Target, a membrane lipoprotein from an unclassified Caudoviricetes virus (possibly one domain of it): MMNKLLILIAALSTPAMAEPVSCDAIGQVAESIMMARQAEQPISKVMALVDGHGMSAVKPLVIEAYKRSSYSTESYQKKAIAEFRNDIELICYEGK

Starting binder, a nanobody of 112 residues: EVQLVESGGGLVQAGGSLRLSCVASGIDIKDDTMAWYRQPPGNERDWVATIFYVLTMYADSVKGRFTVSRDNAKNTLYLQMNSLEPEDTATYYCWDADNGIWGQGTLVTVSS

Modelled complex:
């Protein structure tokens, strides 16, 4: 689990790029994936999106998001989204 | 009736800016994967940008110059185009991937 997320962060940070991937950028990915999960969108839609944009390295992140519960109330949905984003950003900051 | 209507195209000098709009009606786009494509004269339609919730993605040719955004209250997708170049001349199309719907396009002409 944690090893898959560390691999994701490393794959998004390529030494050939002009700028490394920021933890904010990875956080935006995590936020959007959990928003989709809380909207109860099919996981296959999110997987197809990441494949279509050359982001297959984030598939472990999609899986981790979809293992979490979805909620019926907006306040619980917002909390779940924020918690997931913070968890991923924490891992990102720890790897710096 | 479900439709996407682009606007904001026109003639602009190189280095200039334009903001394109795509108003959706008959559908709610807040949870949809929305994209901008462009078709240069005599060429195929090329991907420009995608937005999915807060995630934005860009073709390499427009990174740092173009910004895709969405106003869910207005059910509207935007493309802010800065530092325009003649190579950006194209008909720009709004695309809703979830519903399989294209807009009719808006022409952008960038003169040198």
């Amino acid at each position: 689990m944690m090893n898959k997320l560390l691999i994701l962060i490393a794959a998004l940070s390529t030494p050939a790029m002009a700028e490394p991937v920021s933890c904010d950028a990875i956080g935006q990915v995590a936020e959007s994936i959990m928003m989709a999960r809380q909207a109860e969108q099919p996981i296959s839609k999110v997987m197809a999106l990441v494949d279509g944009h050359g982001m297959s390295a984030v598939k472990p992140l999609v899986i981790e998001a979809y293992k979490r519960s979805s909620y019926s109330t907006e306040s619980y949905q917002k909390k779940a989204i924020a918690e997931f984003r913070n968890d991923i950003e924490l891992i990102c900051y720890e790897g710096k | 009736e479900v439709q996407l209507v682009e606007s904001g195209g026109g003639l602009v000098q190189a280095g200039g800016s334009l903001r394109l709009s795509c108003v959706a009606s008959g559908i709610d786009i807040k949870d949809d994967t929305m994209a901008w494509y462009r078709q240069p004269p005599g060429n195929e339609r090329d991907w420009v940008a995608t937005i999915f919730y807060v995630l934005t993605m860009y073709a390499d040719s427009v990174k740092g110059r173009f910004t895709v955004s969405r106003d869910n209250a207005k059910n509207t997708l935007y493309l802010q185009m800065n530092s325009l170049e003649p190579e950006d001349t194209a008909t720009y199309y709004c695309w809703d991937a979830d519903n399989g719907i294209w807009g009719q396009g808006t022409l952008v002409t960038v003169s040198s």

Residues are numbered sequentially along each chain, without an antibody numbering scheme. Every structure here is computed, and every verdict on binding is a prediction drawn from it, not a measurement.

The site is mostly helical. The binder's CDR2 loop lays F52, Y53 and V54 along the target's Q28 to A36 stretch, with F52 also reaching target L49. Binder W47, T50 and M57 gather around H53 in a target loop, while D98 in CDR3 forms a salt bridge with target K45. Each design makes one or more swaps in the best sequence so far, which we call the parent sequence.

Would you call L55Q+D98N beneficial, detrimental or neutral? Strongly detrimental, by prediction. In the parent sequence, binder L55 makes a backbone hydrogen bond to target S32, and D98 pairs with target K45. Glutamine makes the first position polar, and asparagine removes the charge from the second. The design has no reliable pose, so we cannot tell which change matters.

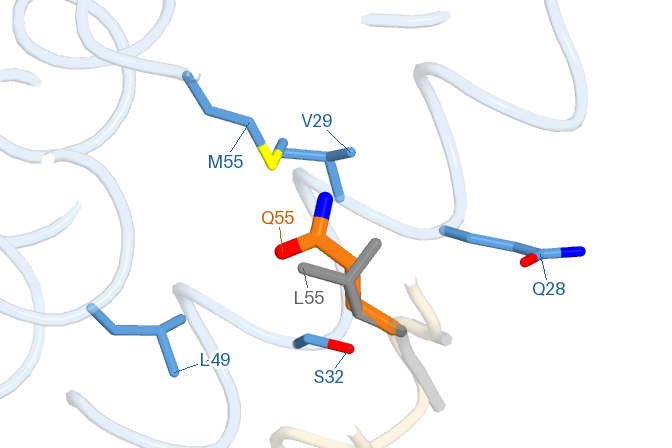
L55Q laid onto the parent pose near target Q28, V29 and S32, with the old side chain gray, the new one orange and target residues blue. Each close-up shows one of several predicted models, with close polar atoms joined by dashes; the text follows the consensus of the predictions, so the two can differ.

Does D32E+L55Y give better affinity than the parent sequence has? No, predicted affinity is far poorer. Binder D32, in CDR1, only grazes target K45, and glutamate lengthens it, while tyrosine puts a bulky ring where L55 bonds to target S32. No convincing pose emerges to show what either new side chain does.

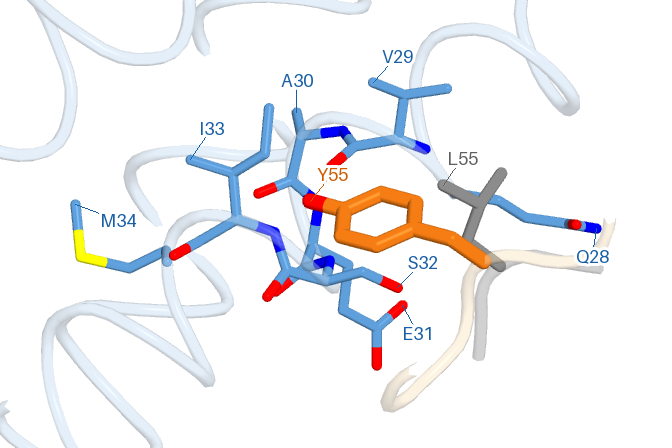
L55Y overlaid on the parent pose beside target Q28, V29 and S32.

What's the verdict on L55Y+D98N? Unfavourable, with much weaker binding expected. The binder gains a ring beside its backbone bond to target S32 and gives up the charge that pairs with target K45. The pose is again uncertain, and since neither swap appears alone, recombining them does not single out a cause.

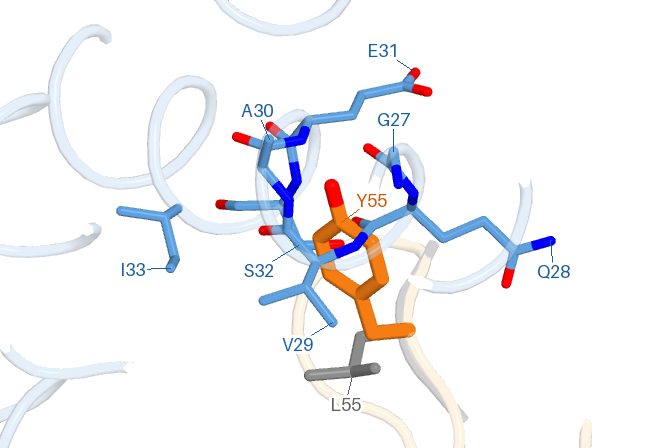
L55Y placed on the parent pose along target G27 to I33.

Which label fits Y53N: beneficial, detrimental or neutral? Detrimental, with a large predicted loss. Binder Y53 rests against target S32, M35 and A36 and hydrogen-bonds to Q41. Asparagine can form hydrogen bonds, but it is short and has no broad face for covering a helix. That plausibly explains why this design finds no dependable pose.

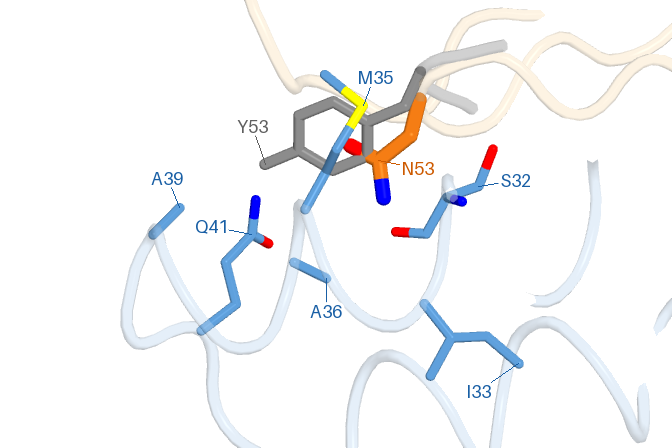
Y53N laid onto the parent pose near target S32, M35, A36 and Q41.

Does Y53H improve on the affinity of the parent sequence? No, modelled affinity is far poorer, and the binder's placement is uncertain. Histidine keeps a ring, but a smaller and more polar one. Together with asparagine, it suggests that covering target M35 and A36 takes something like tyrosine's size and nonpolar surface.

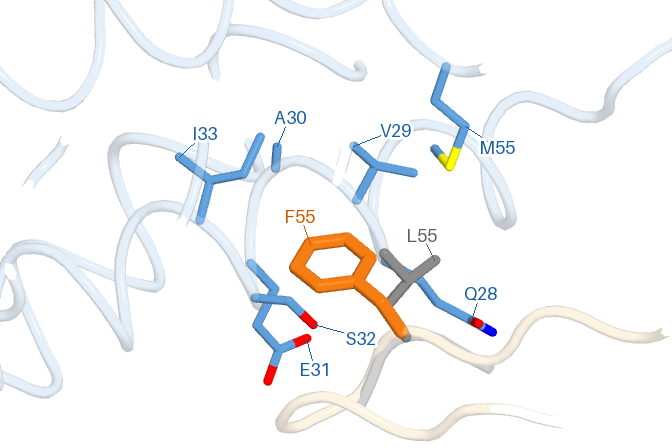
Y53H overlaid on the parent pose near target M35, A36, A39 and Q41.

How should we judge D31S+L55F? Unfavourably: computed binding falls sharply. Binder D31, in CDR1, makes backbone hydrogen bonds to target Q41 and K45, as L55 does to target S32. Such bonds can survive a change of side chain, but only if the loops hold their shape. With no trustworthy pose, we cannot check this or separate the swaps.

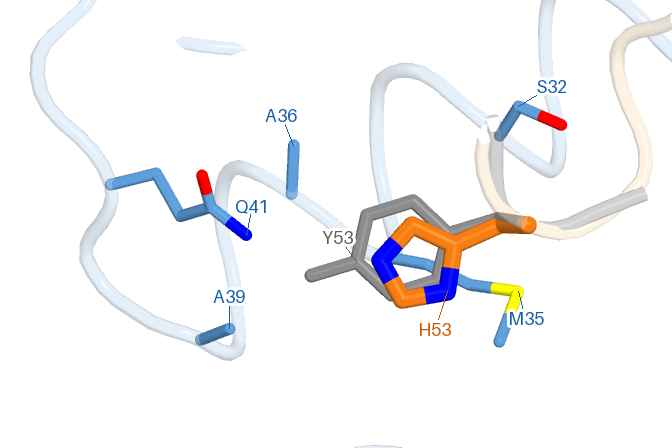
L55F placed on the parent pose near target V29, S32 and M55.

Is T50D beneficial, detrimental or neutral? Detrimental, according to the prediction. Binder T50, in CDR2, touches and hydrogen-bonds to target H53, and aspartate does both too, so the contacts do not explain the loss. One possibility is that a charged group costs more to pull out of water than threonine's hydroxyl does.

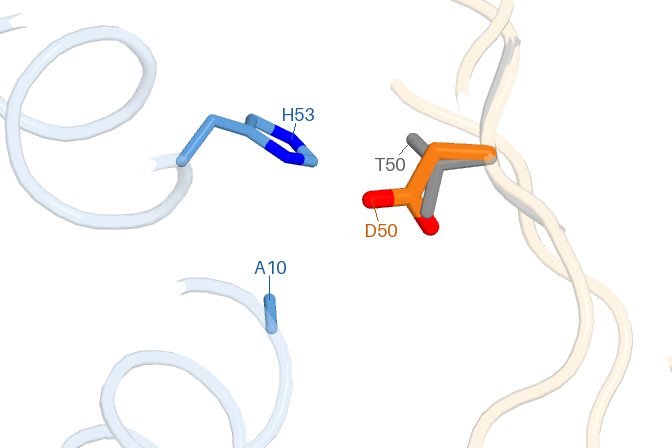
T50D near target H53 and A10, with the old binder laid onto the new pose.

Does F52G bind the target better than the parent sequence? No, it is predicted to bind far more poorly. The ring of binder F52 lies against target S32, A36 and L49, a largely nonpolar patch. Glycine removes the ring and makes the backbone more flexible, and either effect could explain why no clear pose remains.

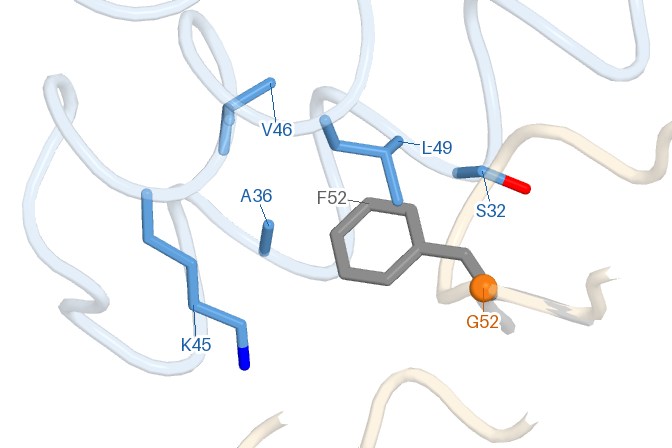
F52G laid onto the parent pose near target S32, A36 and L49.

What do we make of D31H+F52L? Unfavourable, with far weaker modelled binding and no reliable pose. Leucine keeps binder position 52 hydrophobic but offers target A36 and L49 less surface. It is tempting to conclude that the ring is essential, but histidine also replaces binder D31, with its backbone bonds to target Q41 and K45, so the cause stays open.

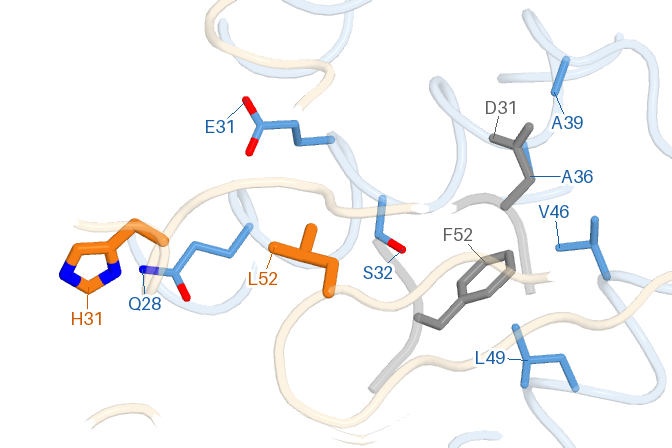
D31H+F52L with target residues including S32, A36, V46 and L49.

Beneficial, detrimental or neutral: where does D32E+D98P belong? It is predicted to be heavily detrimental. Binder E32 lacks even the glancing contact that D32 has with target K45. P98 still touches that lysine but cannot form a salt bridge, and proline restricts the CDR3 backbone. The lost charge pair may contribute, though the swaps are not tested separately.

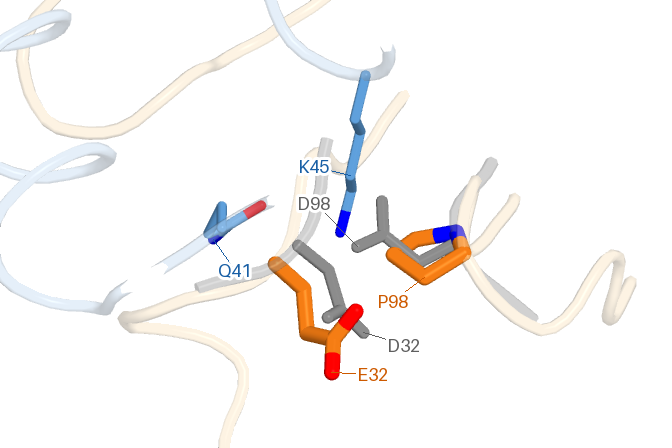
D32E+D98P with target Q41 and K45.

Does D32I+N99S raise affinity above that of the parent sequence? No, expected affinity is poorer. Binder D32 only brushes target K45, N99 in CDR3 has no lasting contact, and neither replacement engages the target. Elsewhere, binder F52 gains target V46 and L55 gains target V29, while binder D31 loses its backbone bond to target K45 and M57 leaves target M55. The effect therefore seems indirect.

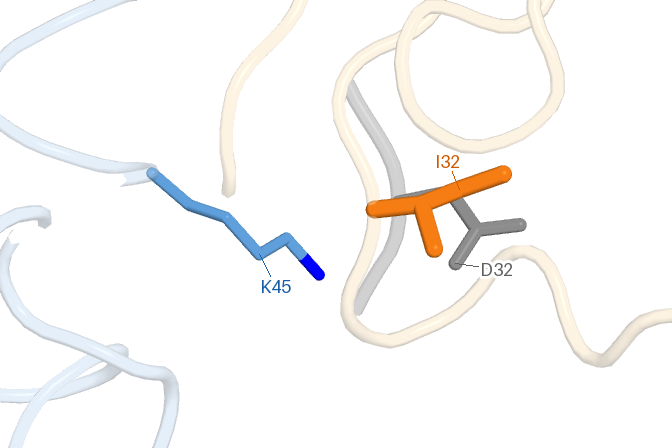
D32I with target K45.

What's the verdict on V54L? Favourable: predicted binding improves, and this design becomes the parent sequence. Binder V54 lies against target Q28 and E31, and leucine keeps E31 along with the backbone bond to target S32. Binder L55 now reaches target M55, while T33 leaves target L49 and F52 lets go of target S32. The longer side chain may seat the loop better, although the contacts alone do not explain the gain.

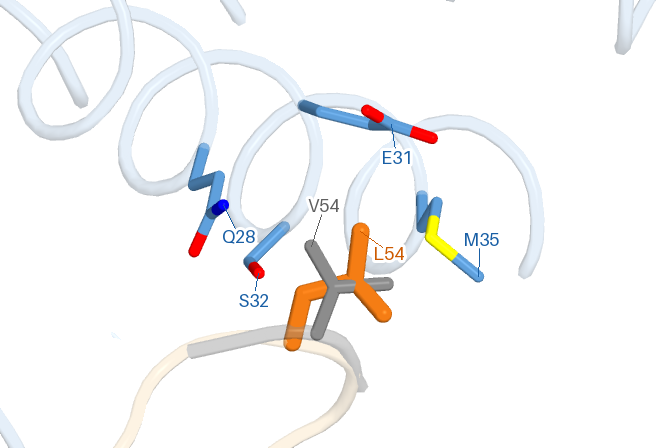
V54L beside target Q28, E31, S32 and M35.

With L54 in place, is T50D beneficial, detrimental or neutral? Detrimental, and here the predicted loss is large. Aspartate again preserves threonine's packing and hydrogen bond with target H53. Losing in both backgrounds suggests that this spot prefers a neutral partner, even when an acid can make the same contacts.

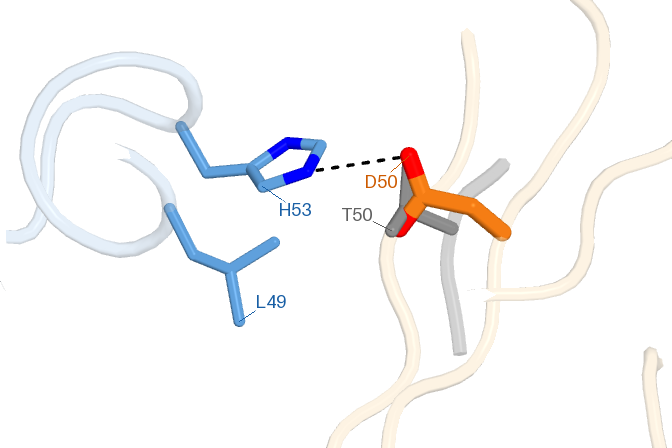
T50D beside target L49 and H53.

Does M57E offer better affinity than the parent sequence? No, computed affinity is far poorer. Binder M57 touches target H53 and M55, whereas glutamate keeps H53, adds a hydrogen bond to it and gives up M55. The pose shifts. Binder L55 gains target V29 and S32, but W47 loses its packing and T50 its bond with target H53, and D31 loses its bond to target K45. An acid here seems to disturb more than it supplies.

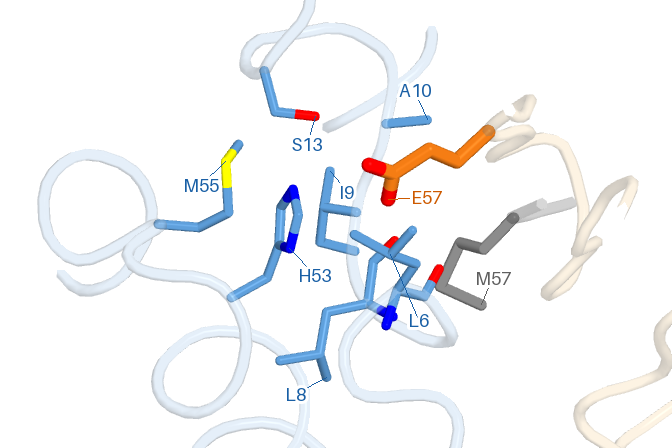
M57E with target residues including I9, A10, H53 and M55.

How does T33V+L54D fare? Unfavourably, with much weaker binding predicted and no settled pose. Binder T33, in CDR1, only skims target K45 and L49, and valine removes its hydroxyl. L54 lies against target E31, so aspartate there could bring like charges together. Repulsion is a reasonable guess, but the pair does not isolate it.

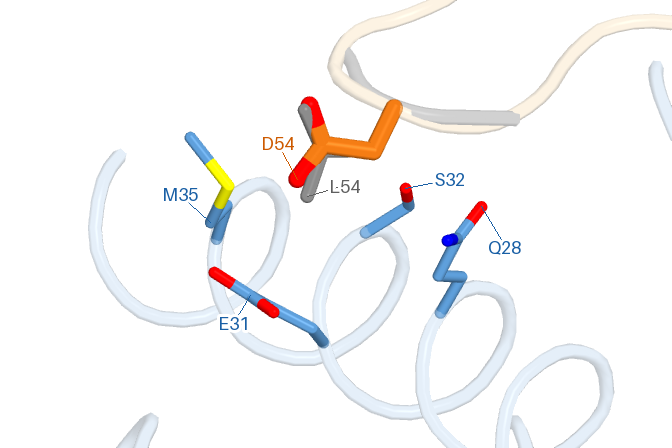
L54D laid onto the parent pose near target Q28, E31, S32 and M35.

Would you label M57P+A97F beneficial, detrimental or neutral? Beneficial, by prediction, and both swaps join the parent sequence. Binder P57 keeps methionine's contact with target M55 but releases H53. In CDR3, where A97 has no stable contact, F97 reaches target K45 and L49, and a ring suits the hydrocarbon parts of both.

The pose shifts too. Binder framework residue Y37 now touches and hydrogen-bonds to target H53, and T33 regains target L49. Binder D31 loses its bonds to target Q41 and K45, and Y53 loses its bond to Q41. The new contacts appear to outweigh these losses, but the credit belongs to the swaps jointly.

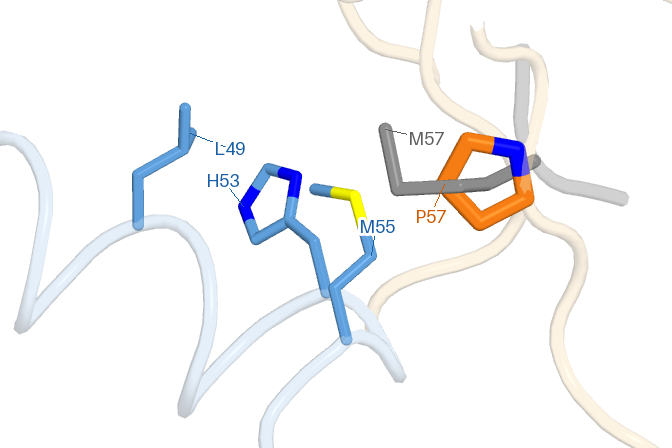
M57P near target L49, H53 and M55.

Does going back with L54V give better affinity than the parent sequence now has? No, predicted affinity is far poorer. Both side chains touch target Q28 and E31, and the backbone bond to S32 stays. With valine, binder F52 and L55 gain backbone bonds to target S32, and D98 regains its salt bridge to target K45. But binder Y37 loses target H53, and W47 loses its hydrogen bond to that histidine. Leucine may therefore help by positioning the binder as a whole.

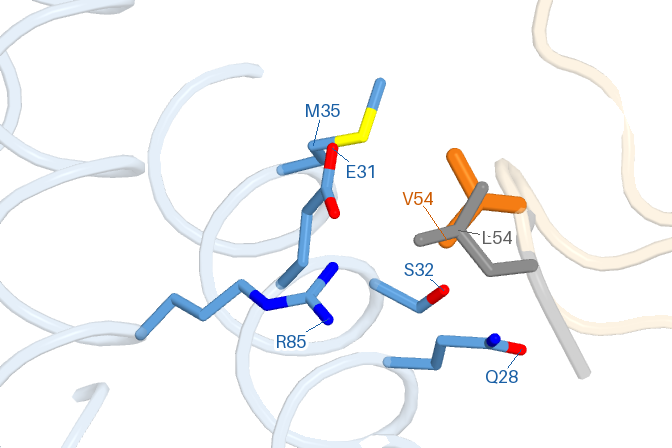
L54V near target Q28, E31, S32 and R85.

What's your verdict on D31E+N99E? Neutral: modelled binding is about unchanged, and the parent sequence stays as it is. Neither binder position holds a steady contact with the target before or after the swap. Both glutamates probably face water, where extra length or charge does little.

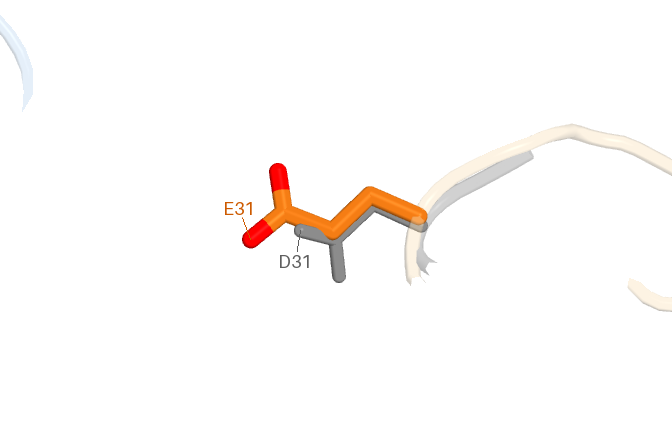
D31E, with no target residue close enough to be drawn.

Is D31E+G100E beneficial, detrimental or neutral? It is predicted to be beneficial, and both swaps are kept. Binder position 31 again stays clear of the target. G100 in CDR3 has no steady contact either, but E100 lies against target K45 and forms a salt bridge with it. Binder F97 also gains a backbone bond to K45 and contact with target V46. The contrast with D31E+N99E suggests that the acid's placement matters, although G100E is never tried alone.

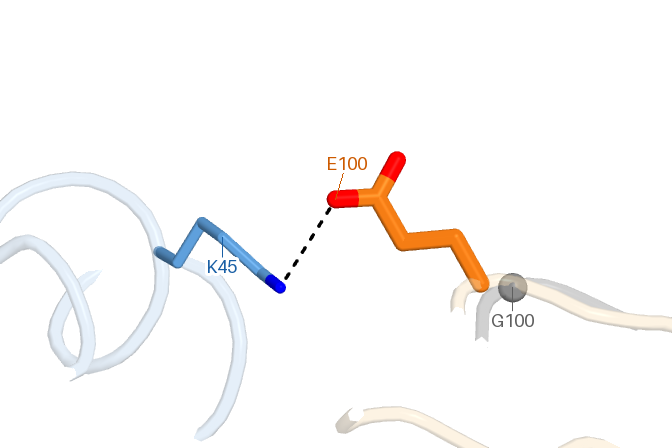
G100E with target K45.

The best design overall carries D31E+V54L+M57P+A97F+G100E. Its interface is confidently modelled, and its predicted binding is far better than that of the starting nanobody.

Its sequence: EVQLVESGGGLVQAGGSLRLSCVASGIDIKEDTMAWYRQPPGNERDWVATIFYLLTPYADSVKGRFTVSRDNAKNTLYLQMNSLEPEDTATYYCWDFDNEIWGQGTLVTVSS

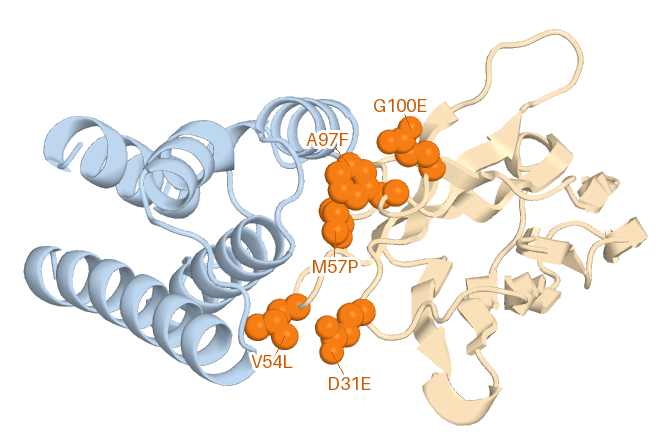
The whole final complex, with the target pale blue, the binder pale orange and side chains that differ from the start as orange spheres.

So what does this target want from a binder? Along its Q28 to A36 helix, the predictions favour large, mostly hydrophobic CDR2 side chains: F52 against target I33, A36 and L49, Y53 over target M35 and A36, and leucine in preference to valine at binder position 54. Binder L55 is worth keeping, though its replacements all come paired with other swaps.

Around target H53, they favour neutral hydrogen-bonding partners, namely binder Y37, W47 and T50, with nonpolar P57 against target M55. Near target K45, V46 and L49, they favour designs with an aromatic ring at binder position 97 and an acid at 100 that can reach the lysine, while binder D98 hydrogen-bonds to target Q41.

The predictions argue against shrinking the binder's rings at 52 and 53, and against acids at 50, 57 and possibly 54. They also give little reason to add charge where no target partner is within reach.